The target is the bacterial ribosomal RNA large subunit methyltransferase H.

Target sequence: MRIEIISIGKIKERSLRTLCENYSKRIRYYSPIDIVEVKEEKIQDKRRTIDILKREAVRLHRVVRPDIAVGLDIKGRRFSSEELAEFLMRRRSQGQKELQFIIGGPLGLAPEVLDRCAVRWSLSKLTFPHELARVLVLEQIYRAFTILRGESYHK

Starting minibinder sequence: QEEMTDDEMIEDAEKFKKSFRSIIQKIKNSGSPEAPEQVEWLEYLAEWNERQDREILERRRRRRAERA

The two are predicted to dock like this:
């Protein structure tokens, strides 16, 4: 099963980019993974949040496929590492060929994008800078694969 | 689907350490009220990653010894 990370914007921080590259390399041992970066809107006026989110949503609608999309949302479902591992296993065993993880920009994902996602996933009750969220998604996916393969250090 | 060699994994582990340390320091310096909890979680992830790598390398060493 191929994993596609669809993320608004580029990672500007060198250390975060290195973490993403390294986790992606580790995940590729278990499953094909690609990162798709969608153009970020400039946030010049936070009072225009709705307009910014709508423009980002237009770009995301071109690449997001509802049946296979997991949208990152602080109000979404929380997964333990074992639950995420089980989720990945079930999608693979159902013959699903691709799975998408959708990561918003600094303002998060537009409601209309989240409404199209099959699953809404919350990483934490904490807020994180959007560039860090990509690292956290990749770390959780890597951890889930180590559990599925019986390679996880544990608990 | 290429498996990393032991040497590649050791080199990668050093890159992880440096990158986590750098990000943790930036968050500590951010002044965010969430920074203490964010740092705690990132420190946990960094420590988990280091232990995971050690366990993988030890498991590989054991498998090689069993074949000998």
């Amino acid at each position: 099963m191929r994993i596609e990370i669809i993320s608004i914007g580029k990672i500007k921080e060198r250390s975060l980019r290195t973490l993403c590259e390294n986790y992606s390399k580790r995940i590729r041992y278990y499953s094909p993974i690609d990162i798709v970066e969608v153009k970020e809107e400039k946030i010049q006026d936070k009072r225009r949040t709705i307009d910014i989110l709508k423009r980002e949503a237009v770009r995301l609608h071109r690449v997001v496929r509802p049946d296979i999309a997991v949208g990152l949302d602080i109000k979404g479902r929380r997964f333990s590492s074992e639950e995420l591992a089980e989720f990945l296993m079930r999608r693979r065993s159902q013959g699903q060929k691709e799975l998408q993880f959708i990561i918003g920009g600094p303002l998060g994902l537009a409601p209309e994008v989240l409404d199209r996602c099959a699953v809404r996933w919350s990483l934490s009750k904490l807020t994180f800078p959007h560039e860090l969220a990509r690292v956290l998604v990749l770390e959780q996916i890597y951890r889930a694969f180590t559990i599925l393969r019986g390679e996880s250090y544990h608990k | 689907q290429e498996e990393m060699t032991d040497d590649e994994m050791i080199e990668d582990a050093e890159k992880f350490k440096k990158s986590f340390r750098s990000i943790i320091q930036k968050i500590k310096n951010s002044g965010s009220p969430e920074a203490p909890e964010q740092v705690e979680w990132l420190e946990y992830l960094a420590e988990w990653n280091e232990r995971q790598d050690r366990e993988i390398l030890e498991r590989r060493r054991r498998r090689r010894a069993e074949r000998a």

All structures and binding changes described here were computed, with each outcome reflecting how a predictive model rated that variant's interface.

The first design carried p.Arg51Ala and scored level with the starting sequence, which remained the baseline. In the binder's second helix, Arg51 had lain against target Tyr153 and hydrogen bonded to it. Alanine kept the contact without the bond, suggesting that the long, charged side chain added little.

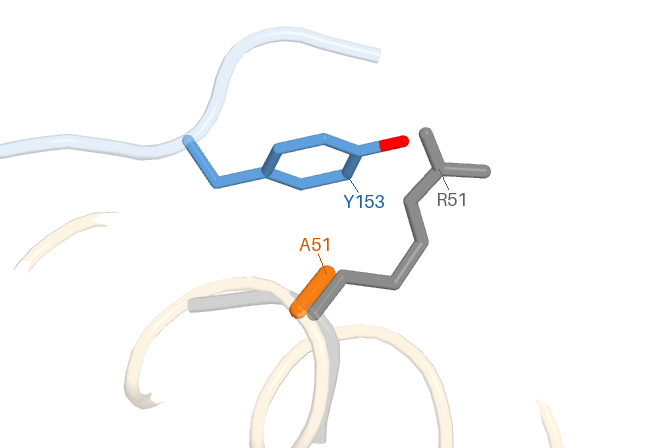
The p.Arg51Ala swap beside target Tyr153, with the old side chain gray, the new one orange and target residues blue. Only one of the repeated predictions is pictured each time, with dashes for its possible hydrogen bonds; only those that persist from model to model count as bonds in the text.

Combining p.Ile23Val, p.Glu37Lys and p.Gln38Arg put the next design far below the baseline. In the first helix, the shorter Val23 still met target Ser15 and Leu16 but exchanged Glu13 for Leu19. Binder Lys37 stayed against target Leu126, and binder Arg38 kept the hydrogen bond to the target's Thr127 backbone. Farther away, binder Asp12 lost its salt bridge to target Lys25. The added positive charge may have been unfavorable, but no swap could be blamed individually.

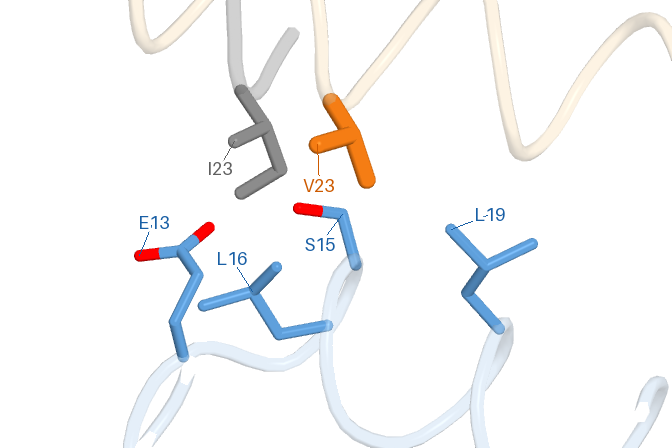
The p.Ile23Val swap with target Glu13, Ser15, Leu16 and Leu19.

A design with p.Ser19Tyr, p.Trp48Tyr and p.Gln52Thr scored far below the baseline, and the binder was placed differently on the target. Its Trp48 and Gln52 had engaged the target region around Tyr142, Arg143 and Tyr153. Now Tyr48 lay against target Leu19, Asn22, Tyr23 and Arg26, while Thr52 only grazed Thr18 and Asn22. Binder position 19 had left target Ser15 and Leu19. With the whole arrangement altered, the separate effects could not be read.

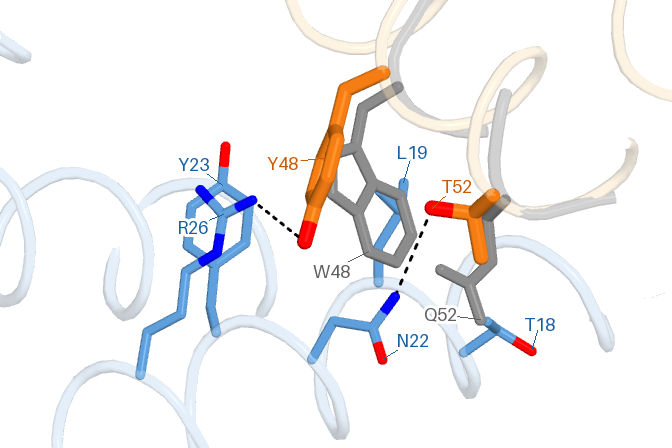
The p.Trp48Tyr and p.Gln52Thr swaps near target Thr18, Leu19, Asn22, Tyr23 and Arg26, with the old binder overlaid on the new pose.

On its own, p.Ile56Ala scored far below the baseline. Ile56, in the second helix, had only brushed target Tyr142, and alanine made no lasting contact, so the direct contacts did not explain the size of the drop. Binder Glu3 and Met4 also lost their hold on target Tyr29, Lys25 and Arg26. Ile56 may have helped to brace the binder's own N-terminal segment.

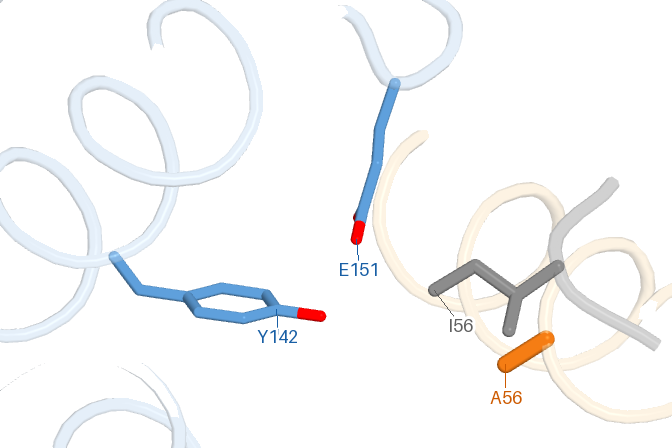
The p.Ile56Ala swap near target Tyr142 and Glu151.

With p.Ile23Trp, the design fell far below the baseline. Binder Ile23 had fitted against target Glu13, Ser15 and Leu16, whereas the tryptophan variant could not be placed reliably on the target. The large, rigid indole probably needed more room than this site offered.

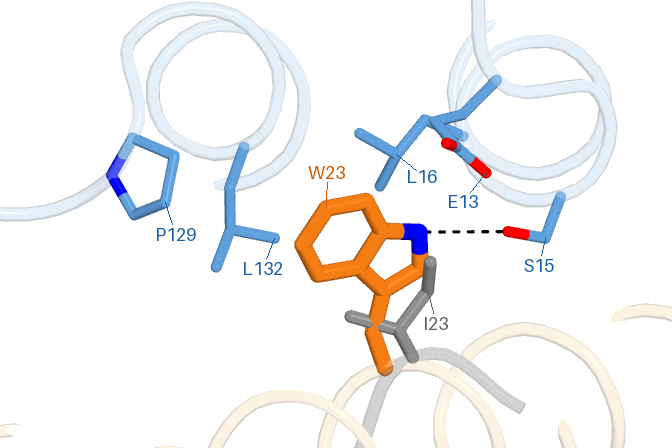
The p.Ile23Trp swap with target Glu13, Ser15, Leu16, Pro129 and Leu132.

The swaps p.Asp12Ser, p.Gln38Ile and p.Glu55Tyr together scored above the baseline, and all were carried forward. In the first helix, Ser12 replaced salt bridges to target Lys25 and Arg26 with hydrogen bonds to Asn22 and Arg26. In the second, Ile38 gave up the bond to the target's Thr127 backbone but set a nonpolar side chain against Phe128. Binder Tyr55 spread across target Glu151, Ser152 and Tyr153, where glutamate had met only Tyr153, and it removed a negative charge near Glu151. Better nonpolar packing was a plausible reason for the gain, though the credit belonged to the set.

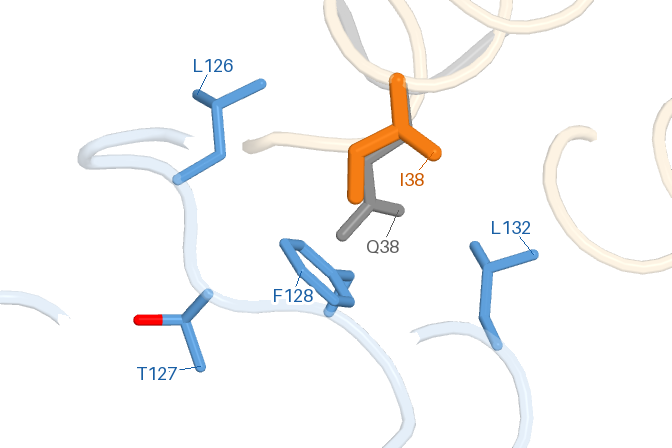
The p.Gln38Ile swap with target Leu126, Thr127, Phe128 and Leu132.

Next came p.Phe16Ile, which scored above that baseline and replaced it. From the first helix, isoleucine touched the same target residues as phenylalanine had: Leu19, Asn22, Tyr23 and Arg26. The contacts therefore did not account for the gain. A smaller, branched side chain may simply have settled more easily against this target helix.

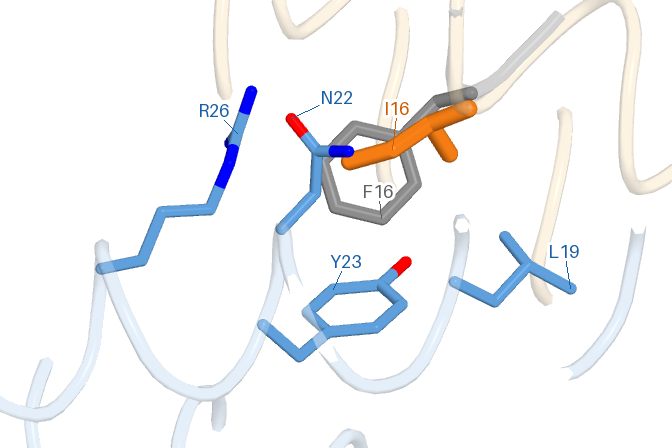
The p.Phe16Ile swap against target Leu19, Asn22, Tyr23 and Arg26.

Together, p.Lys26Asp, p.Glu37Pro and p.Leu45Gly scored below the baseline. Binder Lys26 had formed a salt bridge with target Glu13, and aspartate put a like charge there instead. Binder Pro37 still met target Leu126, but Gly45 lost leucine's light contact with target Leu136, Glu139, Gln140 and Arg143. Binder Tyr44 also lost its hydrogen bond to target Arg143. Proline and glycine both tend to destabilize helices, so charge repulsion and a weakened second helix could each have contributed.

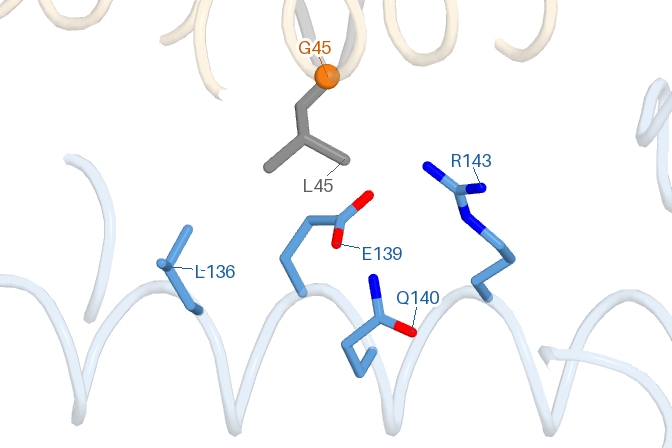
The p.Leu45Gly swap near target Leu136, Glu139, Gln140 and Arg143.

The p.Gln52Asn design scored on a par with the baseline and was not kept. Binder Gln52 had reached target Tyr142, Thr146, Ser152 and Tyr153, with hydrogen bonds to the backbone of Glu151 and Tyr153. The shorter amide retained only the packing and backbone bond at Tyr153. Glutamine's wider reach was apparently dispensable.

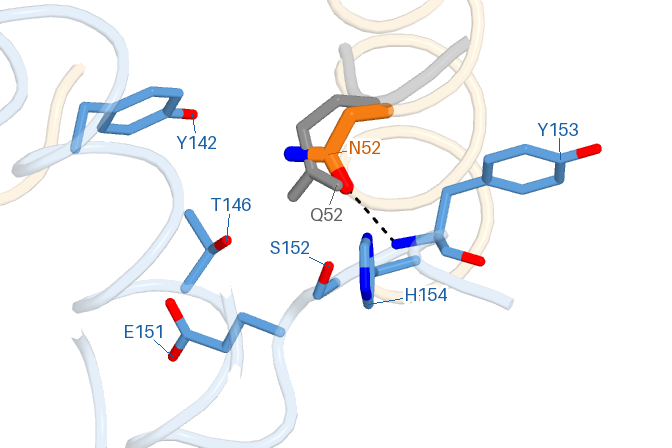
The p.Gln52Asn swap with target Tyr142, Thr146 and Glu151 through His154.

A score below the baseline followed from p.Glu3Asp, p.Trp48Arg and p.Ile56Val. In the binder's N-terminal loop, Asp3 no longer reached target Tyr29, and in the second helix Val56 lost its faint contact with the target. Binder Arg48 left target Tyr142 and Arg143, where tryptophan had rested, and bonded to the backbone of Ser152 and Tyr153. These bonds may have been a poor substitute for a broad aromatic face, although the other swaps could also have mattered.

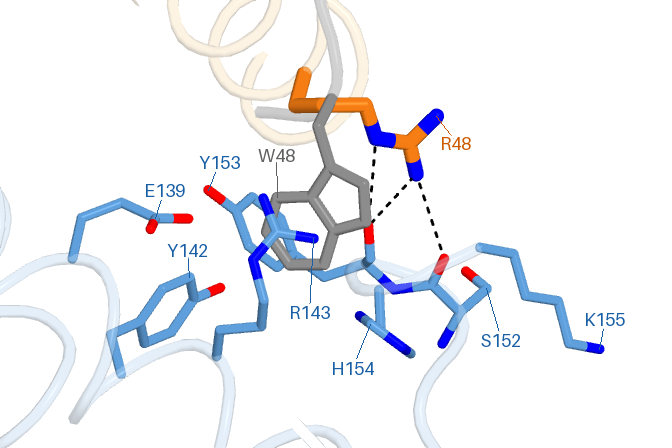
The p.Trp48Arg swap among target Glu139, Tyr142, Arg143, Ser152 and Tyr153.

Introducing p.Phe20Tyr left the score about even with the baseline, which stood. The ring in the first helix still lay against target Leu19 and Tyr23, and the new hydroxyl bonded to Tyr23. Binder Asn49 lost its own bond to that tyrosine, so the swap seemed to exchange one partner for another.

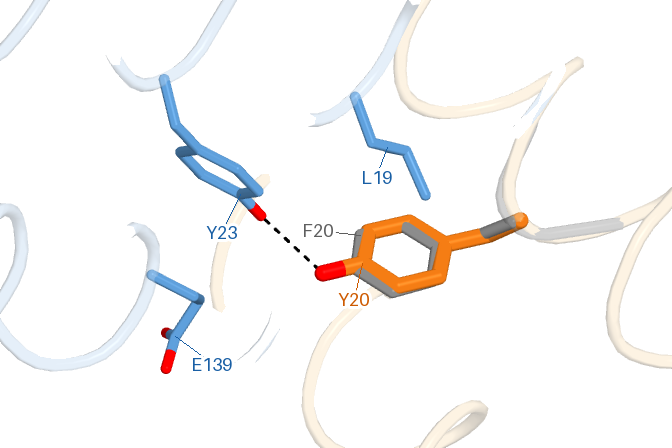
The p.Phe20Tyr swap with target Leu19, Tyr23 and Glu139.

The design combining p.Ile16Phe, p.Glu37Leu and p.Trp48Ile scored below the baseline. Binder Phe16 kept the same target neighbors, but it undid a swap that had helped on its own. Binder Leu37 met target Leu126, as glutamate had. Binder Ile48 touched target Tyr153 in place of Tyr142 and Arg143, suggesting that nonpolar character alone did not reproduce tryptophan's reach. Its share of the loss could not be separated.

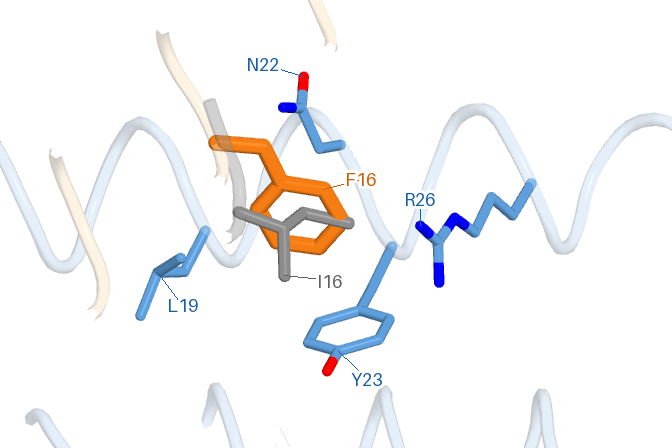
The p.Ile16Phe swap against target Leu19, Asn22, Tyr23 and Arg26.

With p.Ile16Val, the score matched the baseline closely, and isoleucine was retained. Binder Val16 stayed against target Leu19 and Asn22 but fell short of Tyr23 and Arg26. Taken with the phenylalanine result, this suggested that a compact, branched side chain mattered more here than wide coverage.

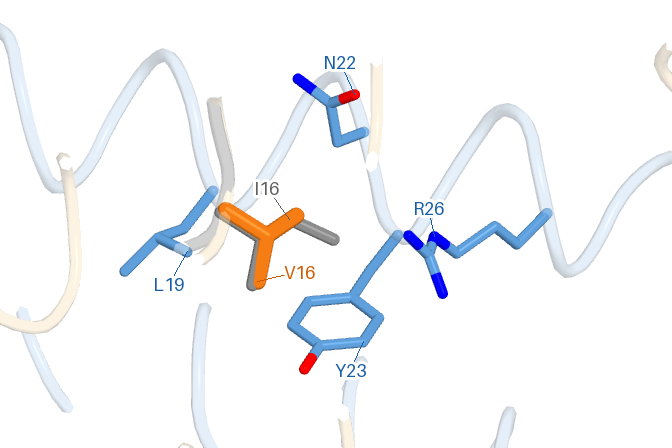
The p.Ile16Val swap beside target Leu19, Asn22, Tyr23 and Arg26.

Making p.Ser19Lys, p.Trp48Gln and p.Asp53Thr at once sent the design far below the baseline. The binder shifted to a different pose, in which its Lys19 formed a salt bridge with target Glu131, away from Ser15 and Leu19. Binder Gln48 only skimmed target Leu19, Tyr23 and Arg26, and Thr53 lacked aspartate's salt bridge to Arg26. As in the earlier displaced design, Ser19 had been enlarged and Trp48 removed, so either could have been involved.

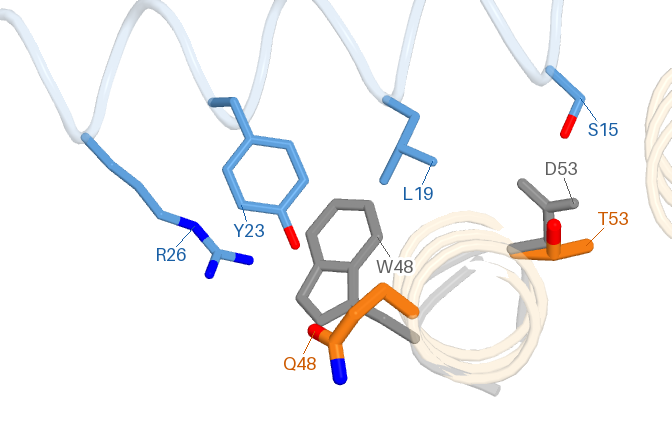
The p.Trp48Gln and p.Asp53Thr swaps near target Ser15, Leu19, Tyr23 and Arg26, with the old binder overlaid on the new pose.

The p.Tyr55Phe swap scored much the same as the baseline and was not adopted. Phenylalanine covered target Glu151, Ser152 and Tyr153 just as tyrosine had, implying that this second-helix contact came from the ring and did not need the hydroxyl.

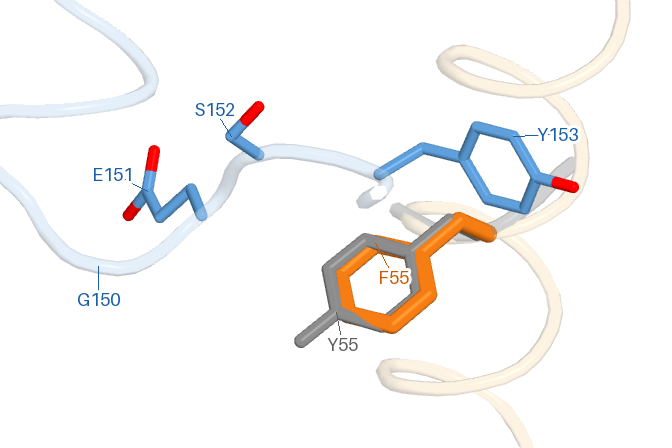
The p.Tyr55Phe swap along target Gly150, Glu151, Ser152 and Tyr153.

Alone, p.Ser19Arg scored far below the baseline. The binder's small serine had sat against target Ser15 and Leu19, and with arginine no dependable arrangement of the complex emerged. Crowding between the facing helices was a likely cause, and it would also fit the designs that carried tyrosine or lysine here.

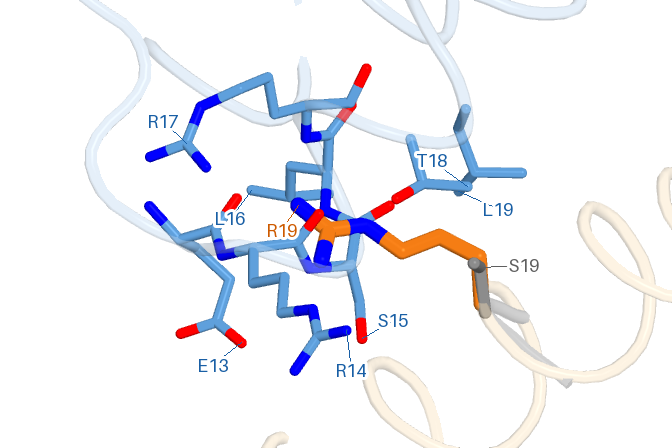
The p.Ser19Arg swap beside target Glu13 through Leu19, with the variant overlaid on the earlier design's pose.

For p.Glu2Val, the score was essentially that of the baseline, which stayed in place. Glu2, in the binder's N-terminal loop, had made only glancing contact with target Tyr29, and valine made none consistently. The position appeared peripheral to the interface.

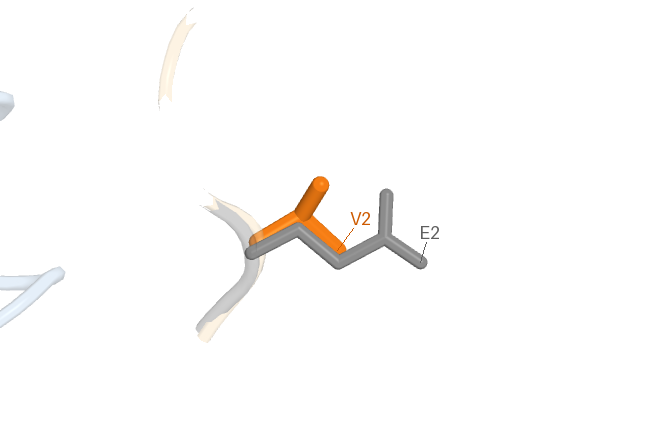
The p.Glu2Val swap, with no target residue near enough to be drawn.

A design carrying p.Gln1Met, p.Glu3Leu and p.Ser12Asn scored below the baseline. Binder Met1 lay against target Tyr29 and Tyr30, whereas glutamine had met Arg28, and binder Leu3 kept the contact with Tyr29. Binder Asn12 preserved serine's hydrogen bonds to target Asn22 and Arg26 and added packing against Asn22. These largely preserved contacts offered no clear reason for the drop.

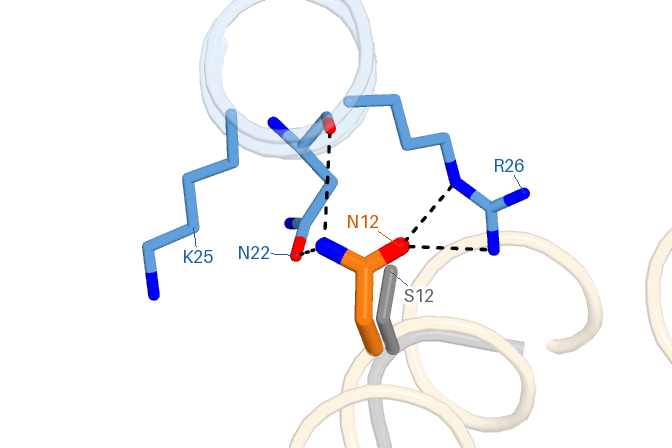
The p.Ser12Asn swap with target Asn22, Lys25 and Arg26.

The best design overall carried p.Asp12Ser, p.Phe16Ile, p.Gln38Ile and p.Glu55Tyr. It scored above the starting sequence, and its interface was predicted with confidence.

Best design sequence: QEEMTDDEMIESAEKIKKSFRSIIQKIKNSGSPEAPEIVEWLEYLAEWNERQDRYILERRRRRRAERA

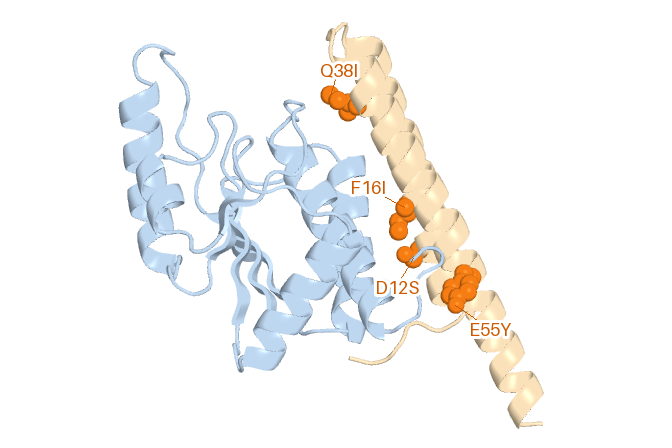
The whole final complex, with the target pale blue, the binder pale orange and side chains that differ from the start as orange spheres.

Against the target surface running from Glu13 to Arg26, the predictions favored a closely fitting first helix. This meant a compact, branched residue at binder position 16, a small serine at 19, phenylalanine or tyrosine at 20, and isoleucine at 23. The best design also paired binder Lys26 with target Glu13 and binder Asp53 with target Arg26, though neither salt bridge was tested alone.

On the second helix, the favored design set Ile38 and Trp41 against target Phe128, Trp48 against Tyr142 and Arg143, and an aromatic ring at 55 along Glu151 to Tyr153. Support for Ile38, Tyr55 and the first helix's Ser12 came from a single combined design, and Trp41 was never varied. Every design lacking Trp48 scored below its baseline, always with other swaps present. Binder positions 2, 51 and 52 tolerated the smaller residues tried.

The predictions argued most clearly against arginine at binder position 19, tryptophan at 23 and trimming Ile56 to alanine, despite how little of the target that isoleucine touched. Less directly, they disfavored a negative charge facing target Glu13 and helix-breaking residues in the binder's second helix.